User: Which surface of the target, a DUF4406 domain-containing protein, does this minibinder cover?

Target sequence: MATVKHNCTYVSGPMSGLEDFNHPAFNAKAAELRAAGEEVINPAEFDAEIGPDQSWDTYLRRDLILLAQHCNKIVLLPGWQSSIGARLELHVAEQLGMTVVYPTGETVHHRPAGAVKLAQHREVFA

Starting binder: DWIDEIFEQFPDEEYFLGAFIIIVIIIQATEDKEERKKELKDLMKKMKDRMSKEVKEEILEYLESPQADYLDEEFRKEVKDLIREQIKNQ

Here is the predicted structure of the unmutated complex.
Amino acid sequence: MATVKHNCTYVSGPMSGLEDFNHPAFNAKAAELRAAGEEVINPAEFDAEIGPDQSWDTYLRRDLILLAQHCNKIVLLPGWQSSIGARLELHVAEQLGMTVVYPTGETVHHRPAGAVKLAQHREVFA
Amino acid sequence: DWIDEIFEQFPDEEYFLGAFIIIVIIIQATEDKEERKKELKDLMKKMKDRMSKEVKEEILEYLESPQADYLDEEFRKEVKDLIREQIKNQ
Repeated sequence: MATVKHNCTYVSGPMSGLEDFNHPAFNAKAAELRAAGEEVINPAEFDAEIGPDQSWDTYLRRDLILLAQHCNKIVLLPGWQSSIGARLELHVAEQLGMTVVYPTGETVHHRPAGAVKLAQHREVFA
Repeated sequence: DWIDEIFEQFPDEEYFLGAFIIIVIIIQATEDKEERKKELKDLMKKMKDRMSKEVKEEILEYLESPQADYLDEEFRKEVKDLIREQIKNQ
């Protein structure tokens, strides 16, 4: 079986300030995506594995590293616009050329930011 | 070394800006100030070893743009100054 790099879908959305940290919404989306055959990184599943003394940087580090190591796609939950973490995750996904799926179902395919700038540079000097 | 691991996940030069962005987000969020200084020093060393002048100029352009406004202004300035120093020495 061939090892496929960056083959997972990351679930991103608001947690703080919401009932049960919005975990039911995360878990429902993950179940939906897995039923469709996708490999899913769901940060709500990892929260139970972390001890009670975790700072925000511990969660952020974990989540961004998982996104970077495994994912080629990010799926945004409703309310993502109000979440600092989700907006940072989206920014990273855009810059790394991931596919972004918005709550409406709208899907946007990105190129890595470096590829865009290099193409623009070549066009100017061609 | 987690910084090396991120760069190894994105070996093509066109991804280096994205890899840099992930790393500085994590460094800025690091609460232990001594660890944050160590991480930034390590990032600068990795950039010196891995990146062309052109890539560093691209990263500097990003840091000067509104897309980088999520970074703390003092930290953003520090990173820009360190990158300018590397470019100057090439």

Model: It covers a mostly helical face, where the target's L64, L88, V92 and L96 form a hydrophobic patch bordered by R61, Q69, H91 and K117. The binder lays its second helix across the patch, with its first and fourth helices alongside. All structures and changes in binding here are computed, not measured.

User: Does a binder with Q67->E and Y70->F retain less affinity than the starting design?

Model: No, it is predicted to hold more, and becomes the incumbent, the best design so far. Loop residue 70 sheds its hydroxyl and still rests against the target's L88 and H91, while residue 67 still only grazes H91 and Q95. Binder E61 loses its salt bridge to target K117, so the contacts leave the gain unexplained.

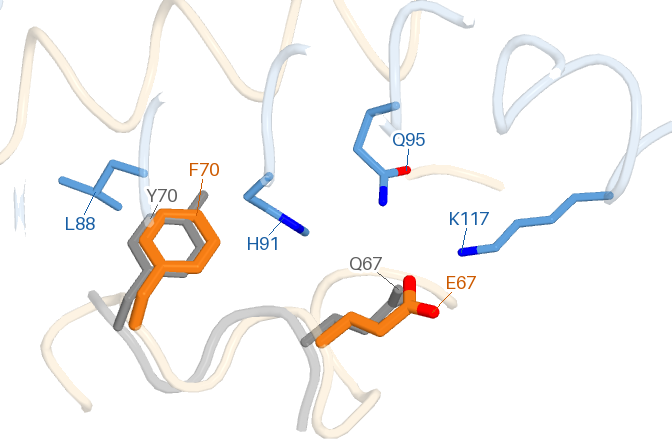
Y70->F and Q67->E near target L88, H91, Q95 and K117, with old side chains gray, new ones orange and target residues blue. Throughout, dashed lines are the polar contacts of just the one model drawn; some don't hold up in repeat predictions, and the text doesn't count them.

User: Would F10->R with I22->A tighten or loosen the grip?

Model: Tighten it greatly, by prediction, and both carry forward. In the loop after helix 1, F10 lies against the target's H6, A68 and L96, whereas R10 merely brushes P112. On helix 2, A22 keeps target L96 but leaves V92. The binder's W2, E5 and I6 newly reach target I65, Q69 and A68, respectively. Removing bulk may let helix 1 settle closer, though neither mutation can claim sole credit.

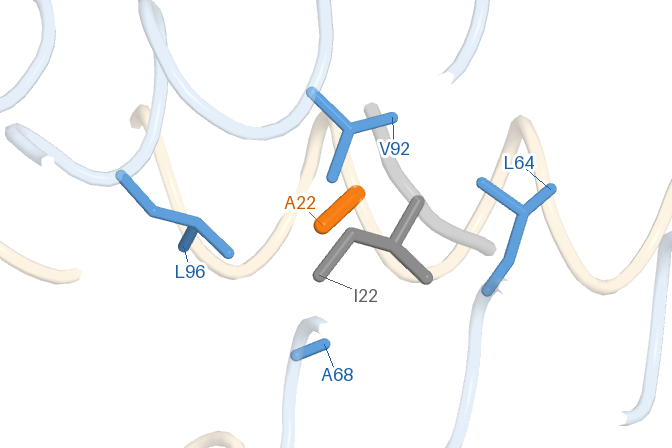
I22->A among target L64, A68, V92 and L96.

User: I need a binder at least as good as the incumbent. Does R10->K with I25->E clear that bar?

Model: No, it is predicted to fall far short. K10 skims target P112 just as arginine does. On helix 2, E25 adds a hydrogen bond to target H91 but remains against L88 and V92, and binder Y62 and E67 lose contacts with H91. Burying a carboxylate among hydrophobic side chains is the likely cost, though the lysine may contribute.

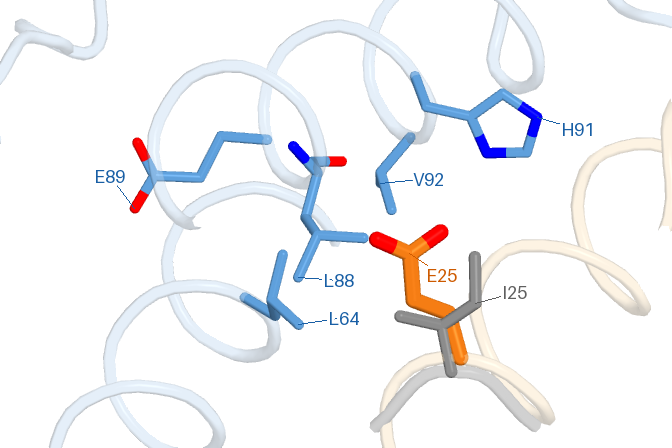
I25->E beside target L64, L88, E89, H91 and V92.

User: Is it true that Q9->D, E14->N, E31->Y and E67->Y together outperform the incumbent?

Model: No, the prediction is far worse, with no reliable binding pose. In the incumbent, Q9 hydrogen-bonds to the target's H6 and Q69, E14 touches A115, E31 bonds to S55, and E67 makes a backbone hydrogen bond with H91. Without new contacts to compare, the cause stays open.

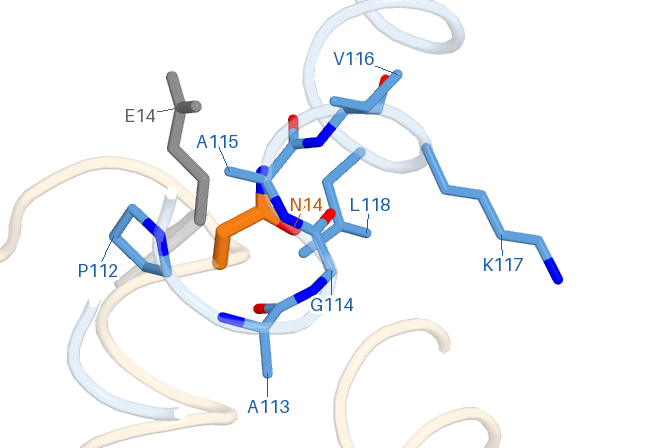
E14->N near target residues P112 through L118, with the variant laid onto the incumbent's pose.

User: Are E5->Y, I27->N, Y62->N and F70->L harmful or helpful?

Model: Very harmful as a set, the prediction suggests, and the binder's placement is again uncertain. They replace E5, which bonds to target Q69, and the aromatic Y62 and F70, which both lean on target H91. I27 has no consistent target contact, so asparagine there might instead disturb the binder's own fold.

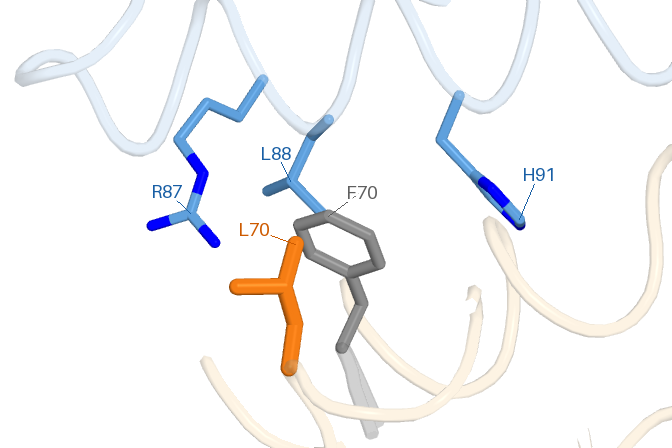
F70->L beside target R87, L88 and H91.

User: How would E58->V and Y62->Q change the interaction?

Model: They are predicted to weaken it. Both sit on helix 4. V58 extends its contacts to target H121 but cannot keep glutamate's salt bridge with K117. Q62 lies against K117, giving up tyrosine's packing and hydrogen bond with target H91. The added nonpolar contact apparently fails to repay these losses.

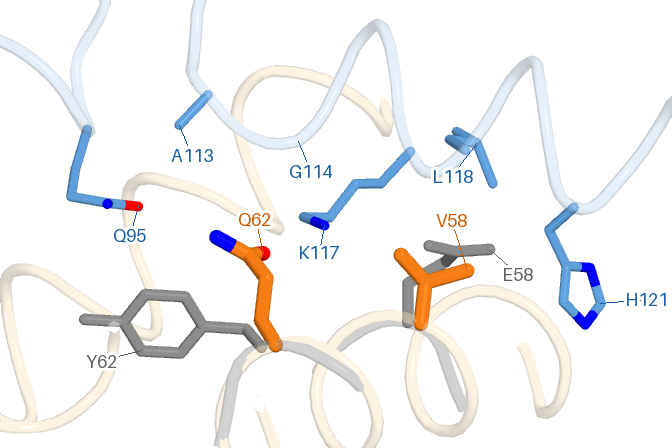
E58->V and Y62->Q near target Q95, K117, L118 and H121, with the old binder laid onto the new pose.

User: Does the design with E54->I and F70->Y retain less affinity?

Model: Yes, it is predicted to retain less. On helix 4, E54 rests against the target's L118 and H121, which isoleucine hardly reaches. Y70 keeps target L88 and H91 but loses R87. Either mutation could be responsible, though the result agrees with the earlier gain when F70 came in.

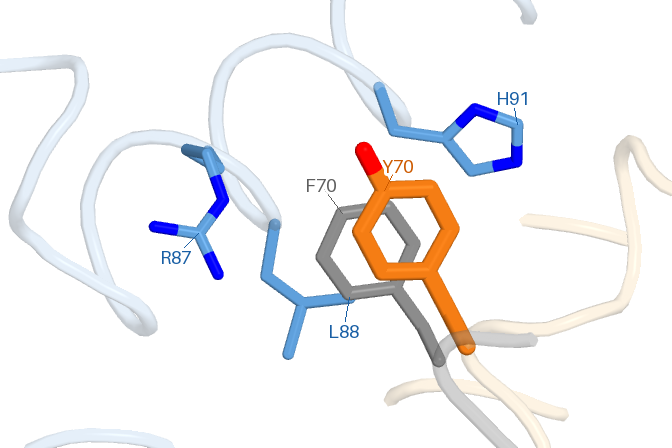
F70->Y beside target R87, L88 and H91.

User: Would W2->Y, T30->A, E31->K and K56->L tighten or loosen the grip?

Model: Tighten it, in the model, making this the incumbent. Y2 keeps tryptophan's contact with target I65, and A30 trades a hydrogen bond to target R61 for packing. K31 has no stable contact, but removes a negative charge beside target D57, plausibly easing repulsion. Residue 56 stays off the interface. Binder R10 now lies against target H6 and bonds to the backbone of A68. The gain belongs to the group.

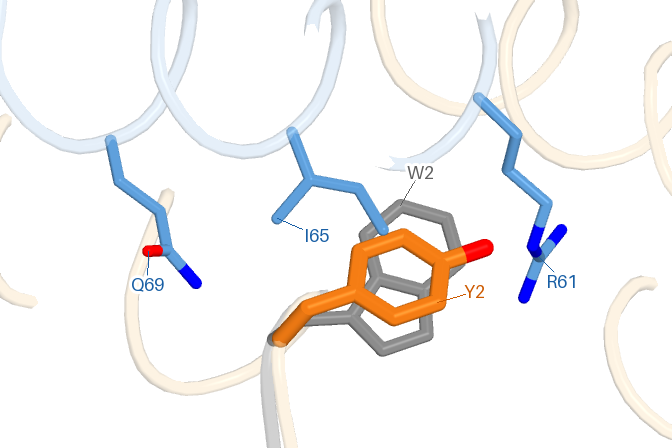
W2->Y near target R61, I65 and Q69.

User: Does a design with E5->N, R10->F, A19->L and I26->V at least match the incumbent?

Model: No, its predicted binding is far weaker. F10 still touches the target's H6 and L96, but cannot make arginine's hydrogen bonds to the backbone of A68 and C71. The shorter N5 loses the bond to target Q69. On helix 2, L19 gains packing against target L96 and V26 keeps isoleucine's partners, so the missing hydrogen bonds are the likelier cause.

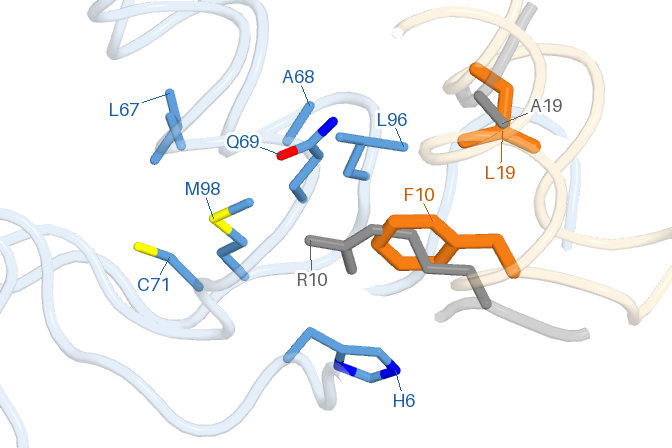
R10->F and A19->L near target H6, A68, C71 and L96.

User: Is it fair to say that Y15->R with F70->Y beats the incumbent?

Model: No, it is predicted to underperform. On helix 2, R15 keeps target P112 but loses the ring's contact with H6, and Y70 retains only target H91. Binder R10 also loses its bond to target C71, and binder E13 its salt bridge to R122. Tyrosine at 70 again accompanies a decline, though again with another mutation.

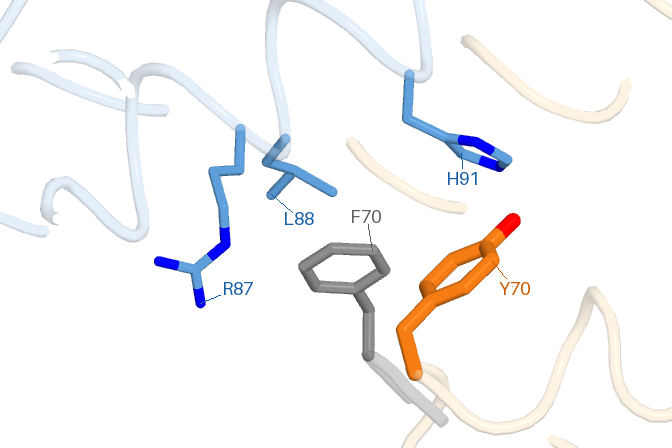
F70->Y next to target R87, L88 and H91.

User: Is I25->A with M51->F harmful or helpful?

Model: Neither, apparently; predicted binding is about the same, so the incumbent stays. A25 only grazes the target's L88 and V92, where isoleucine packs, and loop residue 51 has no regular target contact either way. Since alanine is tolerated, any harm from glutamate at 25 probably comes from its charge more than from losing isoleucine.

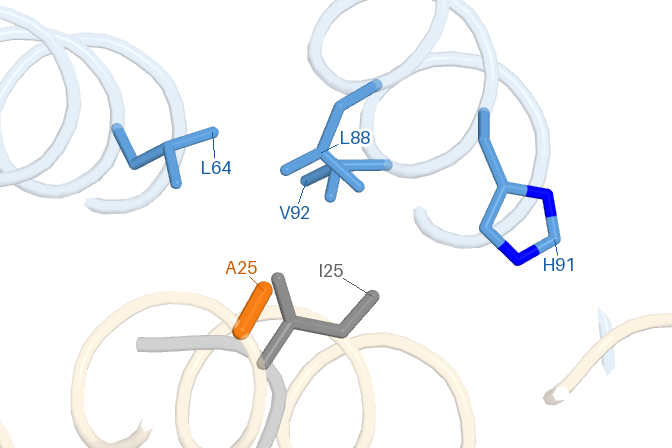
I25->A facing target L64, L88, H91 and V92.

User: How would E13->K, E58->Q, E61->D and F70->M change the interaction?

Model: They likely wouldn't, going by the prediction. K13 loses the salt bridge to target R122, D61 loses the one to K117, and Q58 only skims that lysine, so these peripheral contacts seem dispensable. M70 leaves target R87 but still covers L88 and H91, suggesting that a flexible nonpolar side chain can stand in for the ring.

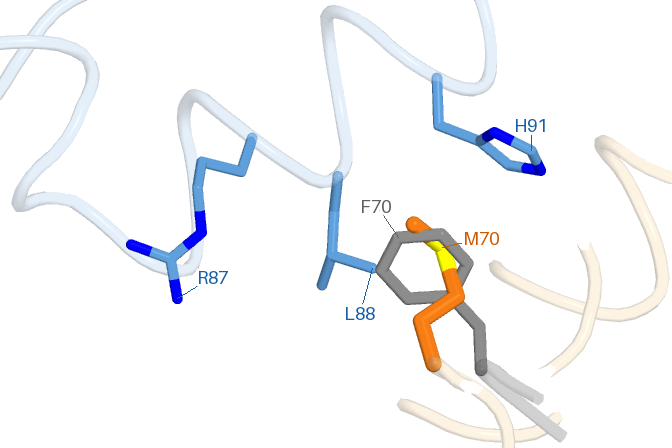
F70->M beside target R87, L88 and H91.

User: Does the design with I26->V, A30->L, E39->M and E67->H retain less affinity?

Model: Yes, far less by prediction, and no dependable pose emerges. The incumbent's I26, A30 and E39 all meet target R61, with E39 forming a salt bridge from helix 3, while E67 is marginal. Shrinking one neighbor of R61, enlarging another and removing its charge partner may be too much at once, but no new contacts confirm that.

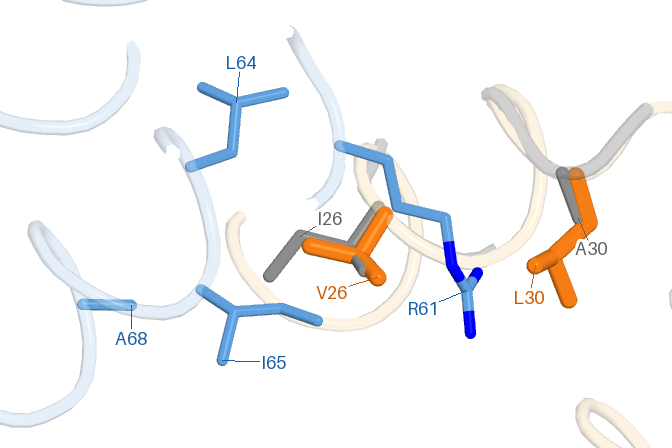
I26->V and A30->L near target R61, L64, I65 and A68, with the variant laid onto the incumbent's pose.

User: Would E5->H and K31->Q tighten or loosen the grip?

Model: Neither, the model suggests, so neither is kept. H5 stays against target Q69 without the hydrogen bond, while Q31 gains one to target S55 and touches D57. The changes may cancel or both be minor. Position 31 does not seem to need a positive charge.

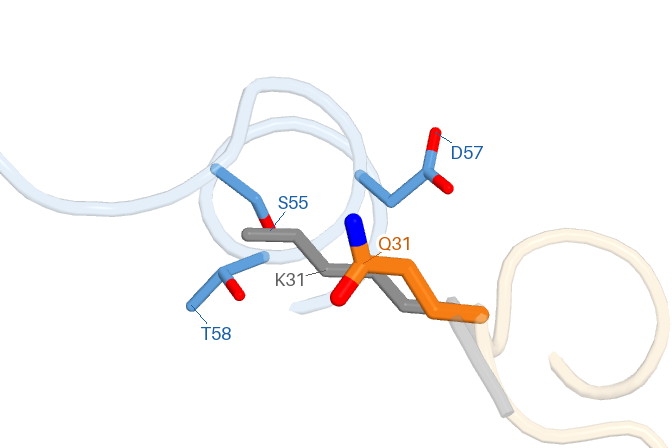
K31->Q near target S55, D57 and T58.

User: Does Q9->L with R10->F meet the bar the incumbent sets?

Model: No, it is predicted to miss by a wide margin. L9 leaves target Q69 and only brushes V4, K5 and A68. F10 lies against target L96 and P112 without arginine's backbone bonds, and binder E5 and I6 lose packing on Q69 too. Both returns to F10 fare badly, which suggests that arginine anchors this end, although neither isolates it.

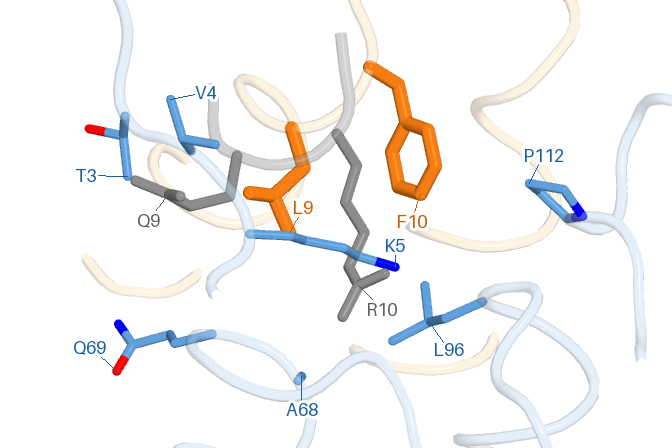
R10->F and Q9->L near target V4, K5, A68, Q69, L96 and P112.

User: Is it true that I21->M with A29->L outperforms the incumbent?

Model: No, predicted performance is on par, and the incumbent stands. On helix 2, M21 gives up contact with target Q95, while L29 reaches beyond R61 to target D57 and L60. Binder I25 and A30 lose packing on target V92 and R61, respectively, so contact seems merely redistributed.

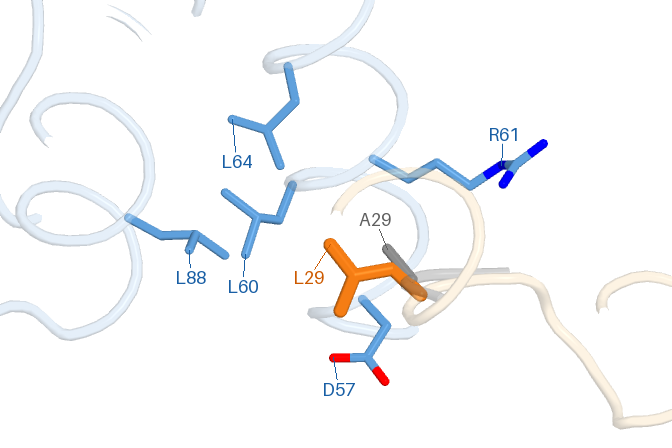
A29->L among target D57, L60, R61, L64 and L88.

User: Are E39->Q and E67->N harmful or helpful?

Model: Neither, apparently; the prediction hardly moves, and they are not kept. Q39 replaces the salt bridge to target R61 with a hydrogen bond, so a neutral polar partner seems sufficient. N67, like glutamate, only grazes target H91.

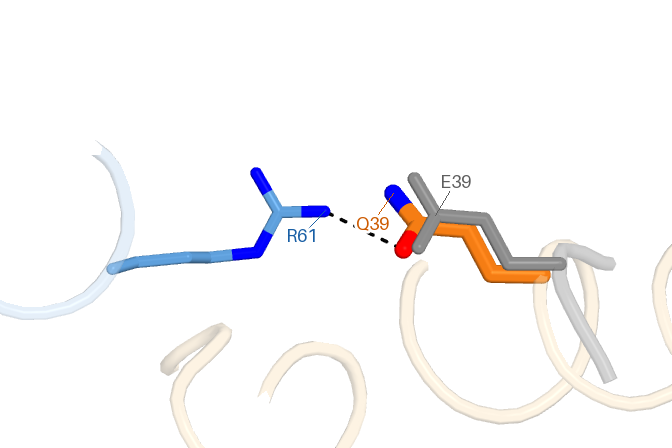
E39->Q beside target R61.

User: Which design is best overall?

Model: The one carrying W2->Y, F10->R, I22->A, T30->A, E31->K, K56->L, Q67->E and Y70->F. It is predicted to bind far better than the starting design, with a confidently modelled interface.

Its sequence: DYIDEIFEQRPDEEYFLGAFIAIVIIIQAAKDKEERKKELKDLMKKMKDRMSKEVLEEILEYLESPEADFLDEEFRKEVKDLIREQIKNQ

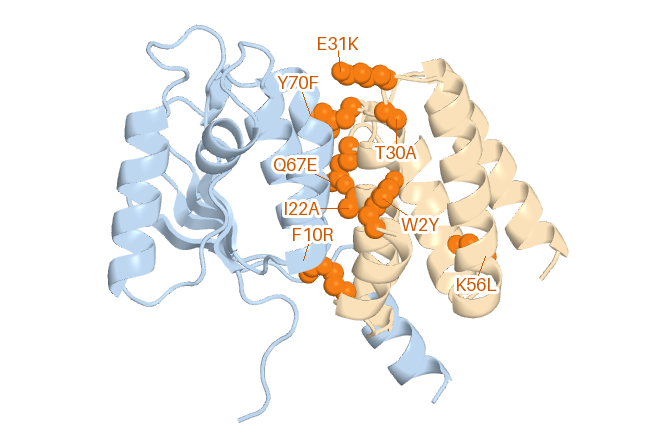
The whole final complex, target pale blue and binder pale orange, with side chains that differ from the start as orange spheres.

User: What does this target want from a binder?

Model: The predictions favor arginine at binder position 10, bonding to the backbone of target A68 and C71, together with a small residue at 22. Over the target's hydrophobic patch they favor nonpolar side chains: isoleucine or alanine at 25, isoleucine at 26, and phenylalanine or methionine at 70. Tyrosines at binder 15 and 62 suit target H6 and H91, respectively, and glutamate or glutamine at 39 suits target R61. Lysine or glutamine at 31 avoids placing an acid beside target D57.

They disfavor phenylalanine at 10, a buried charge at 25, tyrosine at 70, and reworking several neighbors of target R61 together. The outer salt bridges appear negotiable. Because the mutations come in groups, each preference for a single position remains an inference.